Interviewer: What chemical problem does this site pose?

Designer: It is a mixed surface. Arginines sit close to acidic side chains, with only small greasy or aromatic spots between them. A binder has to pair charges without setting like against like, and still bury something nonpolar. The target is a methyltransferase of the FkbM family from Roseomonas rosea, and the binder is a nanobody. Every structure and every outcome we discuss is computed; none is measured.

Interviewer: Here are the starting sequences, each numbered straight along its chain rather than by an antibody scheme.
Target: MLSNTALLNIESGWRGINVDLDSRYVDRLREARPDDISVCCAIGAADGEIEAVIFEEGAFNTIDADRQARFTATKSSGERRIVPVRTIPSLLDEYLPAGQEIGFLNLDVEGVDFAALNANDWKQYRPKVIAVETHAFDLHNPKGNDVFNLLVSQGYRLRAQMLVTSIFSL
Starting binder: EVQLVESGGGVVQPGGSLRLSCVASRIEDGLGTMAWYRQTPGNQRDWLATIYKNGGTEYADSVKGRFTVSRDNAKNTVYLQMNSLRPEDTALYYCRDLRYNYWGQGTLVTVSS

Co-folded model of the target and the binder:
């Protein structure tokens, strides 16, 4: 599991916009998928910079301060870095051609999923399908989950729950 | 439609330097995030460097410290300064507009001993 990863699929041309804060993973994506757009930054609620902790195992990388403290206390020490942070609309403004539809958004930005989605420009950017991690999601009480409430308010419906991943579509 | 034209390639001895240019035309929103790649026959393109719209840069390990990417937004141009060239840097060099996925035609760099 990666701590700050998003995958976008551009329907025309069938290429991805891949975003990850770990430069090592982004470098491998650029080598393996040269036709995709791969961007090294964090995803969050506002454009700027933030301190992130980069572990040898990338699965624990995070910009969530609470998770940074927990991981540091229980894992081998991570490297602290200042990384750029971008919002979803800021990234799409730069990399998505005007009028291009978004077929699929896969968001796994551990600890900041709601904040990232809430910062989206839902009038302009409406992925047809959204896959997002919903830790502690209760199918018997979906309205207790902030991501669920946000996406339903934007016209999405929950279509599937696969372990910790919720799949919504319009 | 954006058009990208690379220039500055040529023949150089090992240890030499070259500066590549990539001029973008027909850009409506200004020069976006740009990248440089290279390709040898029979292989896919290798990423070398990215220069973001805000001026930030990233480099592949194979060229870090030897290559420098820069931009001149007034001229819609991106540059690749290549120093300490090696025979393995011999390739066709491309610039790429990441937003529109446009590629130039390439400029040939030959580093021969």

Interviewer: Say we engineer R99N/N101V into the binder, both in CDR3. Is the predicted result a gain, a loss, or no real change in binding?

Designer: A predicted loss. In the starting design, the binder's Arg99 reaches the backbone of target Asp93 and Leu96 with its side chain and packs on Glu94 and Tyr95, while Asn101 packs on target Arg15. With both mutations in, the model no longer settles on one way of docking, so there are no new contacts to read. Asparagine is shorter than arginine and uncharged, which probably costs reach and charge pairing near Glu94, but the pair is not separated. The starting design remains the running best.

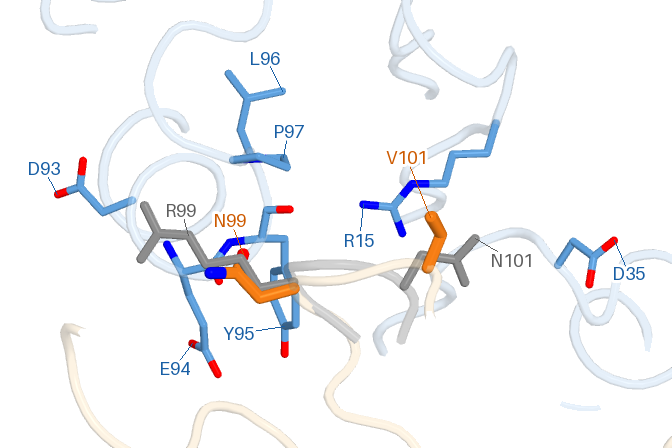
R99N/N101V laid onto the earlier pose, with the old side chains gray, the new ones orange and target residues such as Arg15, Glu94 and Tyr95 blue. Dashes in these pictures mark polar contacts in a single prediction; the description keeps to bonds found in a majority of the models.

Interviewer: I'm curious whether E58S/Y100W, one mutation in CDR2 and one in CDR3, is predicted to leave the target bound more firmly than the running best does.

Designer: Yes, more firmly, by prediction. The binder's Glu58 starts in a salt bridge with target Arg30; Ser58 only packs against that arginine. Tyr100 packs on target Pro97, and Trp100 covers both Pro97 and Ala98. The whole pose shifts too: the binder's Tyr37 gains a hydrogen bond to target Asp35, Trp47 now packs on Glu31 and Pro34, and Thr33 loses its hydrogen bonds to Glu94 and Tyr95. The larger aromatic surface of tryptophan may help, but neither mutation can take the credit alone. Both carry forward in the new running best.

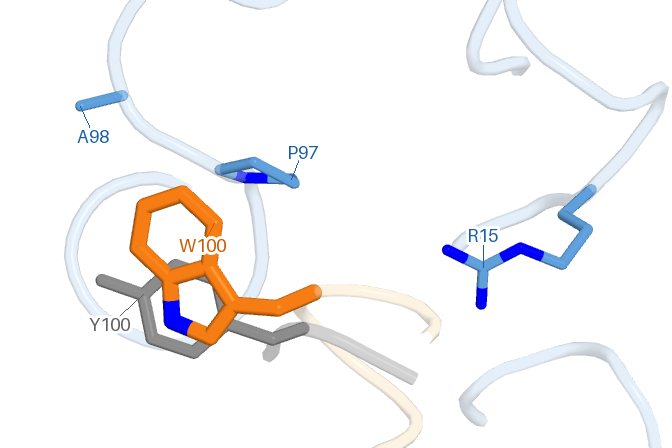
Y100W beside target Arg15, Pro97 and Ala98.

Interviewer: Is R96N/N101D, again in CDR3, bad news for the predicted binding?

Designer: Yes, it's bad news, and the predicted drop is large. In the running best, the binder's Arg96 forms a salt bridge with target Asp35, although it also sits near the like charge of Arg15. Asn101 makes only slight contact with Arg15. The variant yields no dependable pose. Asparagine has no charge to offer Asp35, which is a likely part of the loss; what Asp101 does here cannot be told apart. The running best stands.

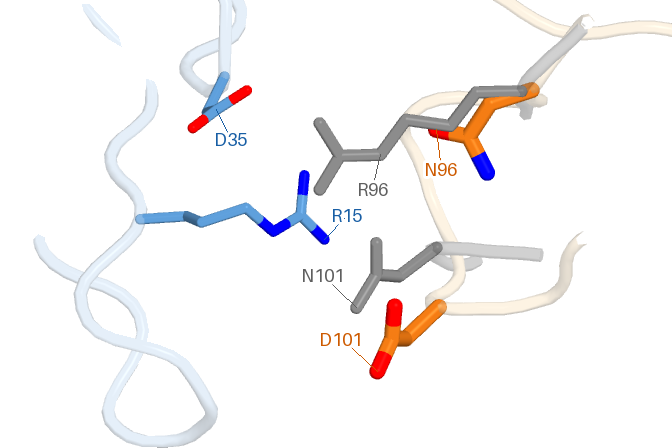
R96N/N101D laid onto the earlier pose, near target Arg15 and Asp35.

Interviewer: If the designers choose T57P/S58L, side by side in CDR2, does the binder hold the target more firmly in the predictions?

Designer: No, far less firmly. Thr57 grazes target Arg30 and Ser58 packs on it. With Pro57 and Leu58, the modelled interface loses its definition. Leucine is bulkier than serine and cannot hydrogen-bond through its side chain, so it is probably a poor neighbor for an arginine, though the rigid proline may matter as much. Neither mutation is kept.

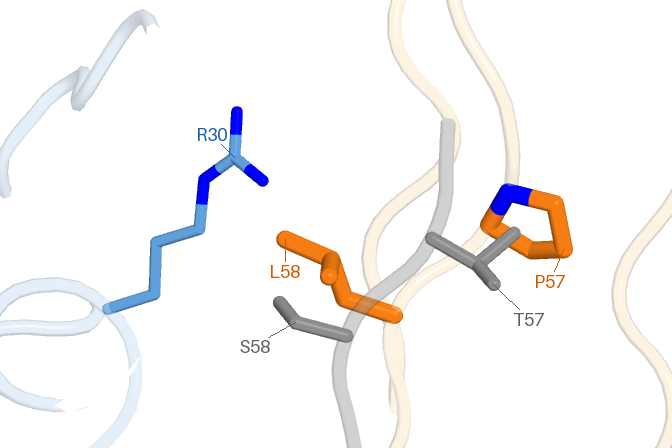
T57P/S58L beside target Arg30.

Interviewer: Say we engineer Y59R/L98K into the binder, one in CDR2 and one in CDR3. Predicted gain, loss, or no real change?

Designer: A loss, and a large one as modelled. Tyr59 has only a marginal contact with target Glu31. Leu98 does more: its backbone hydrogen-bonds to Arg15 and its side chain packs on Ile37. No trustworthy arrangement survives the change. A charged lysine is an unlikely partner for Ile37, and it brings a positive charge near Arg15, so position 98 is the likelier source of trouble. That remains an inference, and the running best is unchanged.

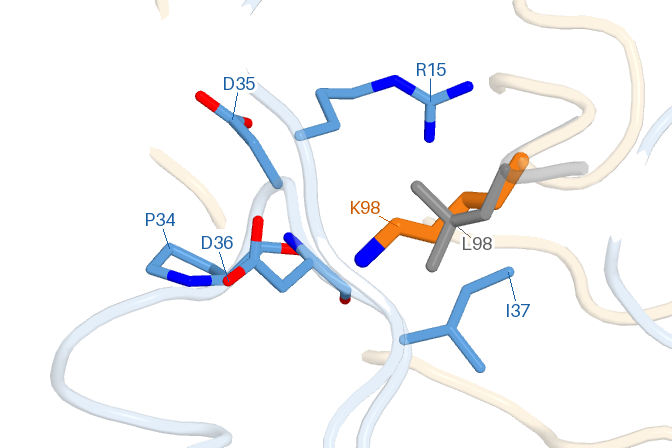
L98K laid onto the earlier pose, near target Arg15, Asp35 and Ile37.

Interviewer: I'd appreciate your insight on L98F/W100Y, both in CDR3: does it bind more firmly than the running best in the predictions?

Designer: No, much less firmly. Phe98 replaces the leucine that packs on target Ile37, and Tyr100 replaces the tryptophan that lies against Pro97 and Ala98. The model finds no settled pose. Phenylalanine is nonpolar like leucine, so polarity is not the issue; its larger, flat ring may simply fit badly. Tyrosine also gives up aromatic surface, and the two effects stay entangled. Leu98 and Trp100 remain.

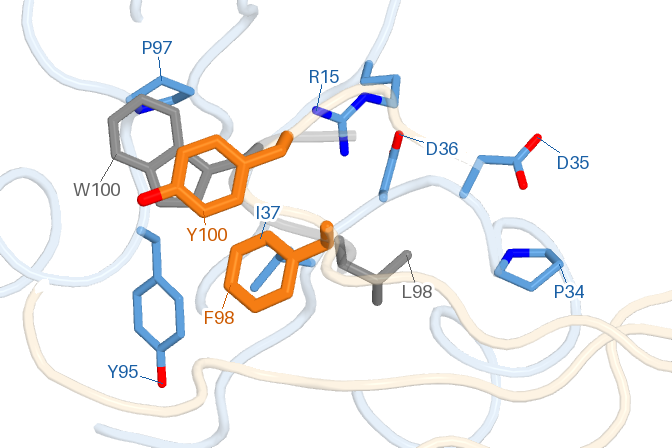
L98F/W100Y laid onto the earlier pose, near target Arg15, Ile37, Tyr95 and Pro97.

Interviewer: Is K53Y/R99S, in CDR2 and CDR3, bad news for the predicted binding?

Designer: Yes, strongly so. Lys53 hardly meets target Glu94, but Arg99 is busy: its side chain hydrogen-bonds to the backbone of Asp93, Glu94 and Leu96, and it packs along Glu94, Tyr95, Leu96 and Pro97. Serine is far too short to cover that ground, which probably accounts for much of the loss. The variant's docking is left undefined, and Tyr53 is never tested alone. The running best holds its place.

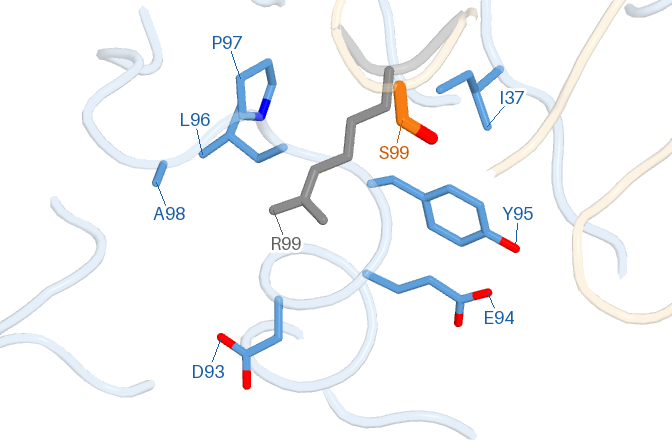
R99S laid onto the earlier pose, near target Asp93, Glu94, Tyr95 and Pro97.

Interviewer: If the designers choose T57R/N101Q, in CDR2 and CDR3, is the binder predicted to hold on more firmly?

Designer: No, far less firmly. Both original residues have only slight contacts, Thr57 with target Arg30 and Asn101 with target Arg15, so the contacts themselves do not explain so large a drop. Arg57 would place a positive charge near another one, a plausible fault. Gln101 is longer than asparagine but still neutral. No reliable pose comes out, and both mutations are dropped.

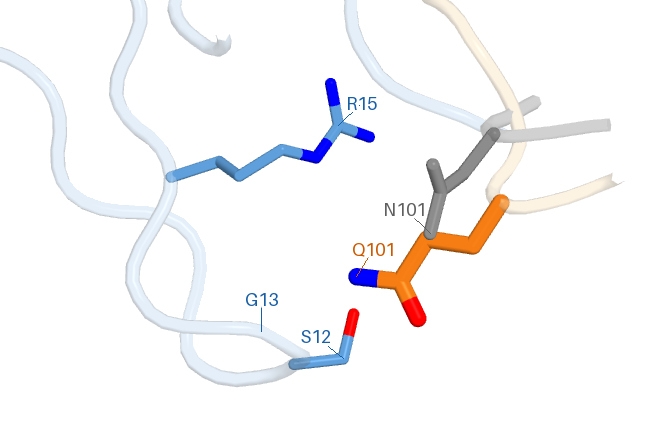
N101Q laid onto the earlier pose, near target Ser12, Gly13 and Arg15.

Interviewer: Say we engineer Y52F/R99M, in CDR2 and CDR3. Predicted gain, loss, or no real change?

Designer: A large predicted loss. Tyr52 packs on target Arg30, Ile37 and Ser38 and hydrogen-bonds to the backbone of Ser38; phenylalanine keeps the ring but lacks the hydroxyl. Met99 is long, yet it has neither arginine's charge nor its hydrogen bonds. Either deficit could hurt, and the model gives no clear pose to decide between them. Tyr52 and Arg99 stay in the running best.

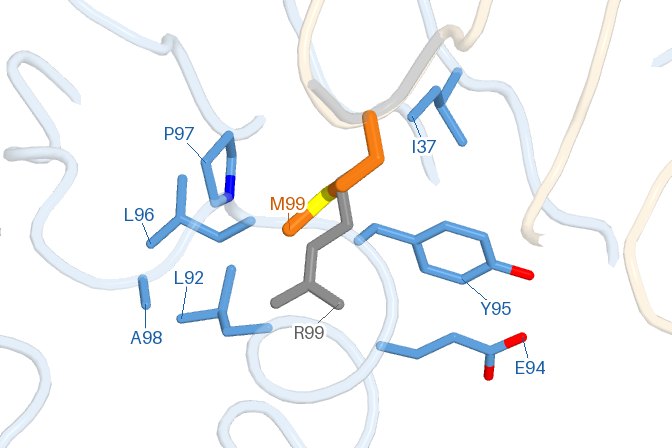
R99M laid onto the earlier pose, near target Glu94, Tyr95, Leu96 and Pro97.

Interviewer: I'm curious whether Y59P/R96K, in CDR2 and CDR3, is predicted to bind more firmly than the running best.

Designer: No, much less firmly. Lys96 keeps the positive charge that Arg96 uses against target Asp35, so loss of charge cannot be the reason. Tyr59 touches Glu31 only lightly, but proline is rigid and may disturb the loop around it. Which mutation does the damage is unclear, since the docking is unresolved. The running best is untouched.

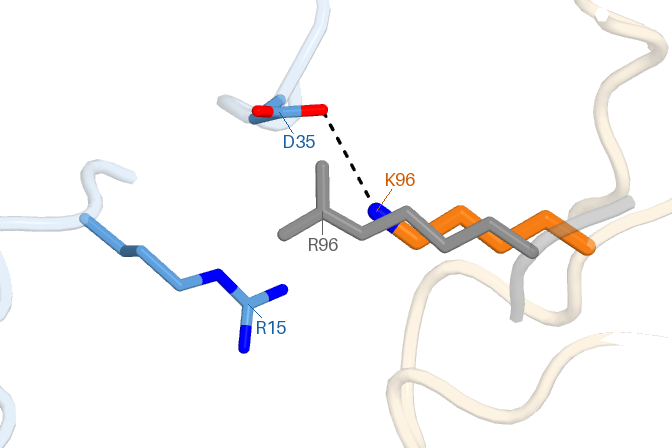
R96K beside target Arg15 and Asp35.

Interviewer: Is Y59G/N101Q, also split between CDR2 and CDR3, bad news for the predicted binding?

Designer: Yes, very bad news. Again the contacts at stake are faint: Tyr59 with target Glu31, Asn101 with target Arg15. They do not explain the size of the drop. Glycine removes the whole side chain and loosens the backbone, which may contribute. Gln101 now appears in two losing variants, each time with a partner. The model offers no firm pose, and nothing is carried forward.

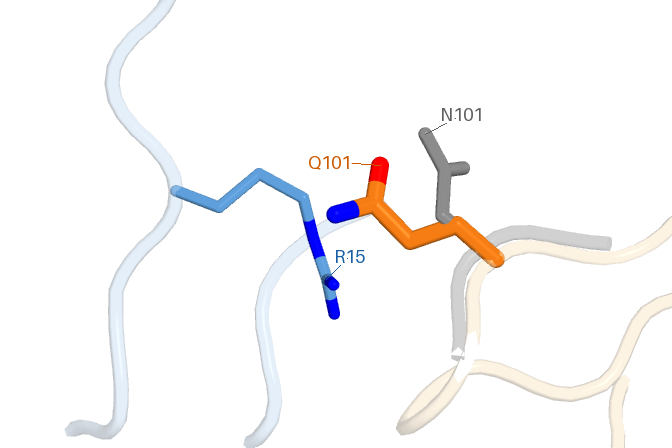
N101Q beside target Arg15.

Interviewer: If the designers choose S58A/L98P, in CDR2 and CDR3, does the binder hold the target more firmly by prediction?

Designer: No, far less firmly. Ser58 packs on target Arg30, and alanine is a modest trim. Leu98 supplies both a backbone hydrogen bond to Arg15 and nonpolar packing on Ile37. Proline is smaller and stiffens the backbone, so it is the likelier culprit, though unproven. The interface cannot be placed with confidence, and the running best keeps Ser58 and Leu98.

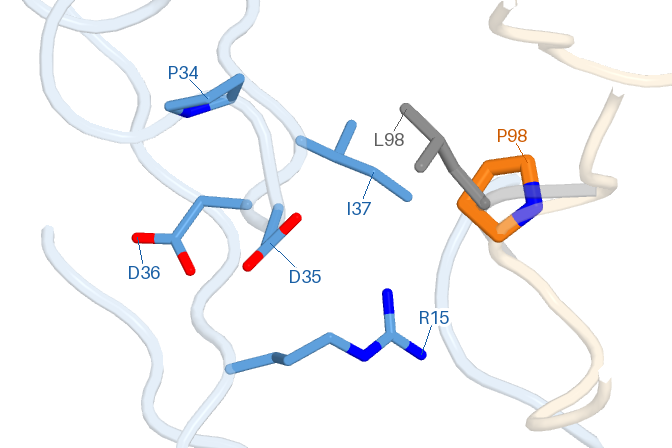
L98P laid onto the earlier pose, near target Arg15, Pro34 and Ile37.

Interviewer: Say we engineer G32T/G56S, in CDR1 and CDR2. Predicted gain, loss, or no real change?

Designer: A predicted gain. Neither glycine has a steady contact with the target. Thr32 still has none, but Ser56 hydrogen-bonds to target Arg30. A small polar side chain suits that arginine, so Ser56 is the more visible contributor, although the pair is not split. Both join the running best.

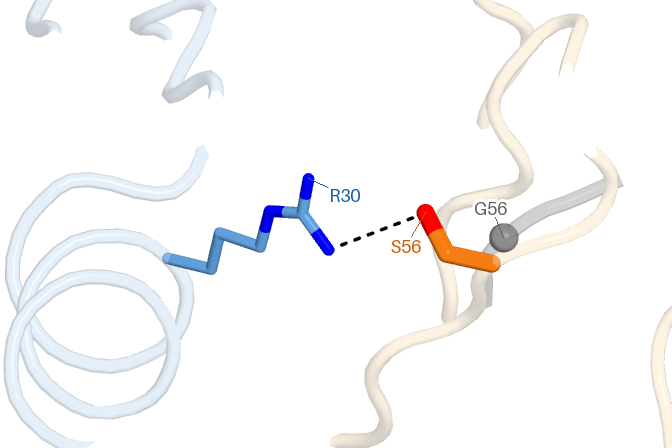
G56S beside target Arg30.

Interviewer: Does L31I/N101D, in CDR1 and CDR3, leave the target bound more firmly than the running best in the predictions?

Designer: Yes, more firmly. Position 31 has no steady target contact before or after. Asn101 packs on target Arg15, and so does Asp101, now with a negative charge facing a positive one. That attraction is a reasonable inference for the gain. It also suggests that R96N, rather than N101D, does more of the harm in the earlier variant that pairs them. Ile31 and Asp101 carry forward.

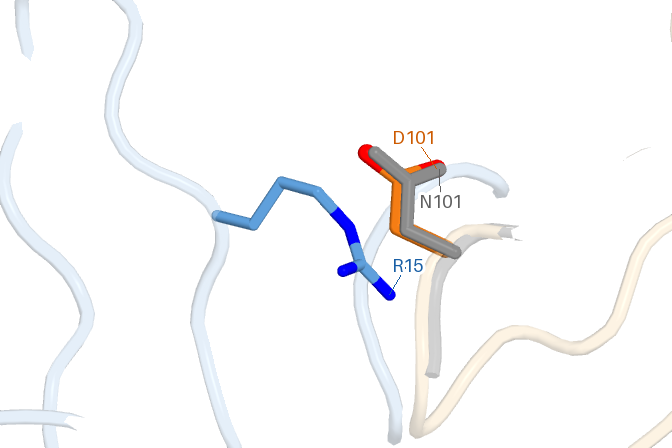
N101D beside target Arg15.

Interviewer: Is T33A/Y59K, in CDR1 and CDR2, bad news for the predicted binding?

Designer: No, it's good news. Yet the contacts explain little. Thr33 brushes target Ile37 and Tyr95, and Ala33 has no steady contact; Tyr59 brushes Glu31, and Lys59 has none either. Elsewhere, the binder's Thr32 now packs on Tyr95, while Trp100 lets go of Ala98 but keeps Pro97. Both mutations are carried forward.

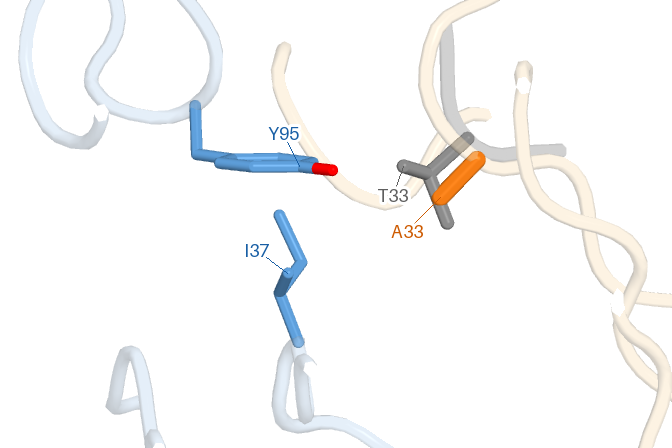
T33A beside target Ile37 and Tyr95.

Interviewer: Where does that leave the design?

Designer: This last variant is the best overall, predicted to bind far better than the starting design.
Final binder: EVQLVESGGGVVQPGGSLRLSCVASRIEDGITAMAWYRQTPGNQRDWLATIYKNGSTSKADSVKGRFTVSRDNAKNTVYLQMNSLRPEDTALYYCRDLRWDYWGQGTLVTVSS

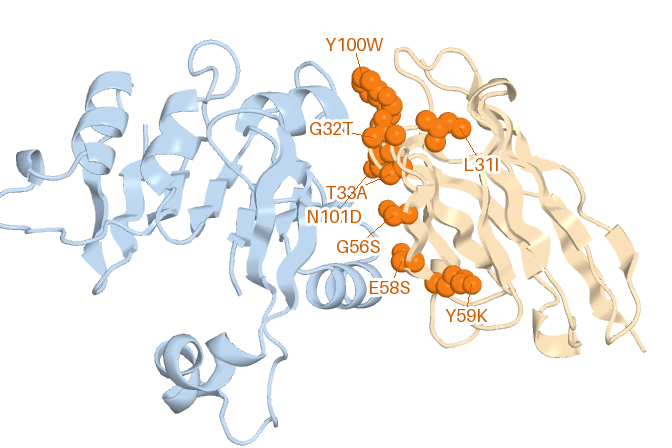
The whole final complex, with the target pale blue, the binder pale orange and the side chains that differ from the start shown as orange spheres.

Interviewer: So what does this target want from a binder?

Designer: The predictions favor a CDR3 that does most of the work. Position 99 wants arginine: Asn, Ser and Met all appear in losing variants, though always with a partner. Position 98 favors leucine against target Ile37; Lys, Phe and Pro all fare badly in pairs. Position 96 favors arginine beside Asp35, with lysine unresolved. Position 100 suits a broad aromatic on Pro97, and position 101 an acid facing Arg15.

In CDR2, the predictions favor small polar residues at 56 and 58 near target Arg30, and tyrosine at 52. Position 59 accepts lysine in the final design, while its Arg, Pro and Gly variants lose alongside other changes.

What to avoid, with the same caution about pairs, is proline in these loops, extra positive charge near Arg15 or Arg30, and shortening the arginine at 99. One flaw remains: the binder's Asp61 sits near target Glu31, like charge against like.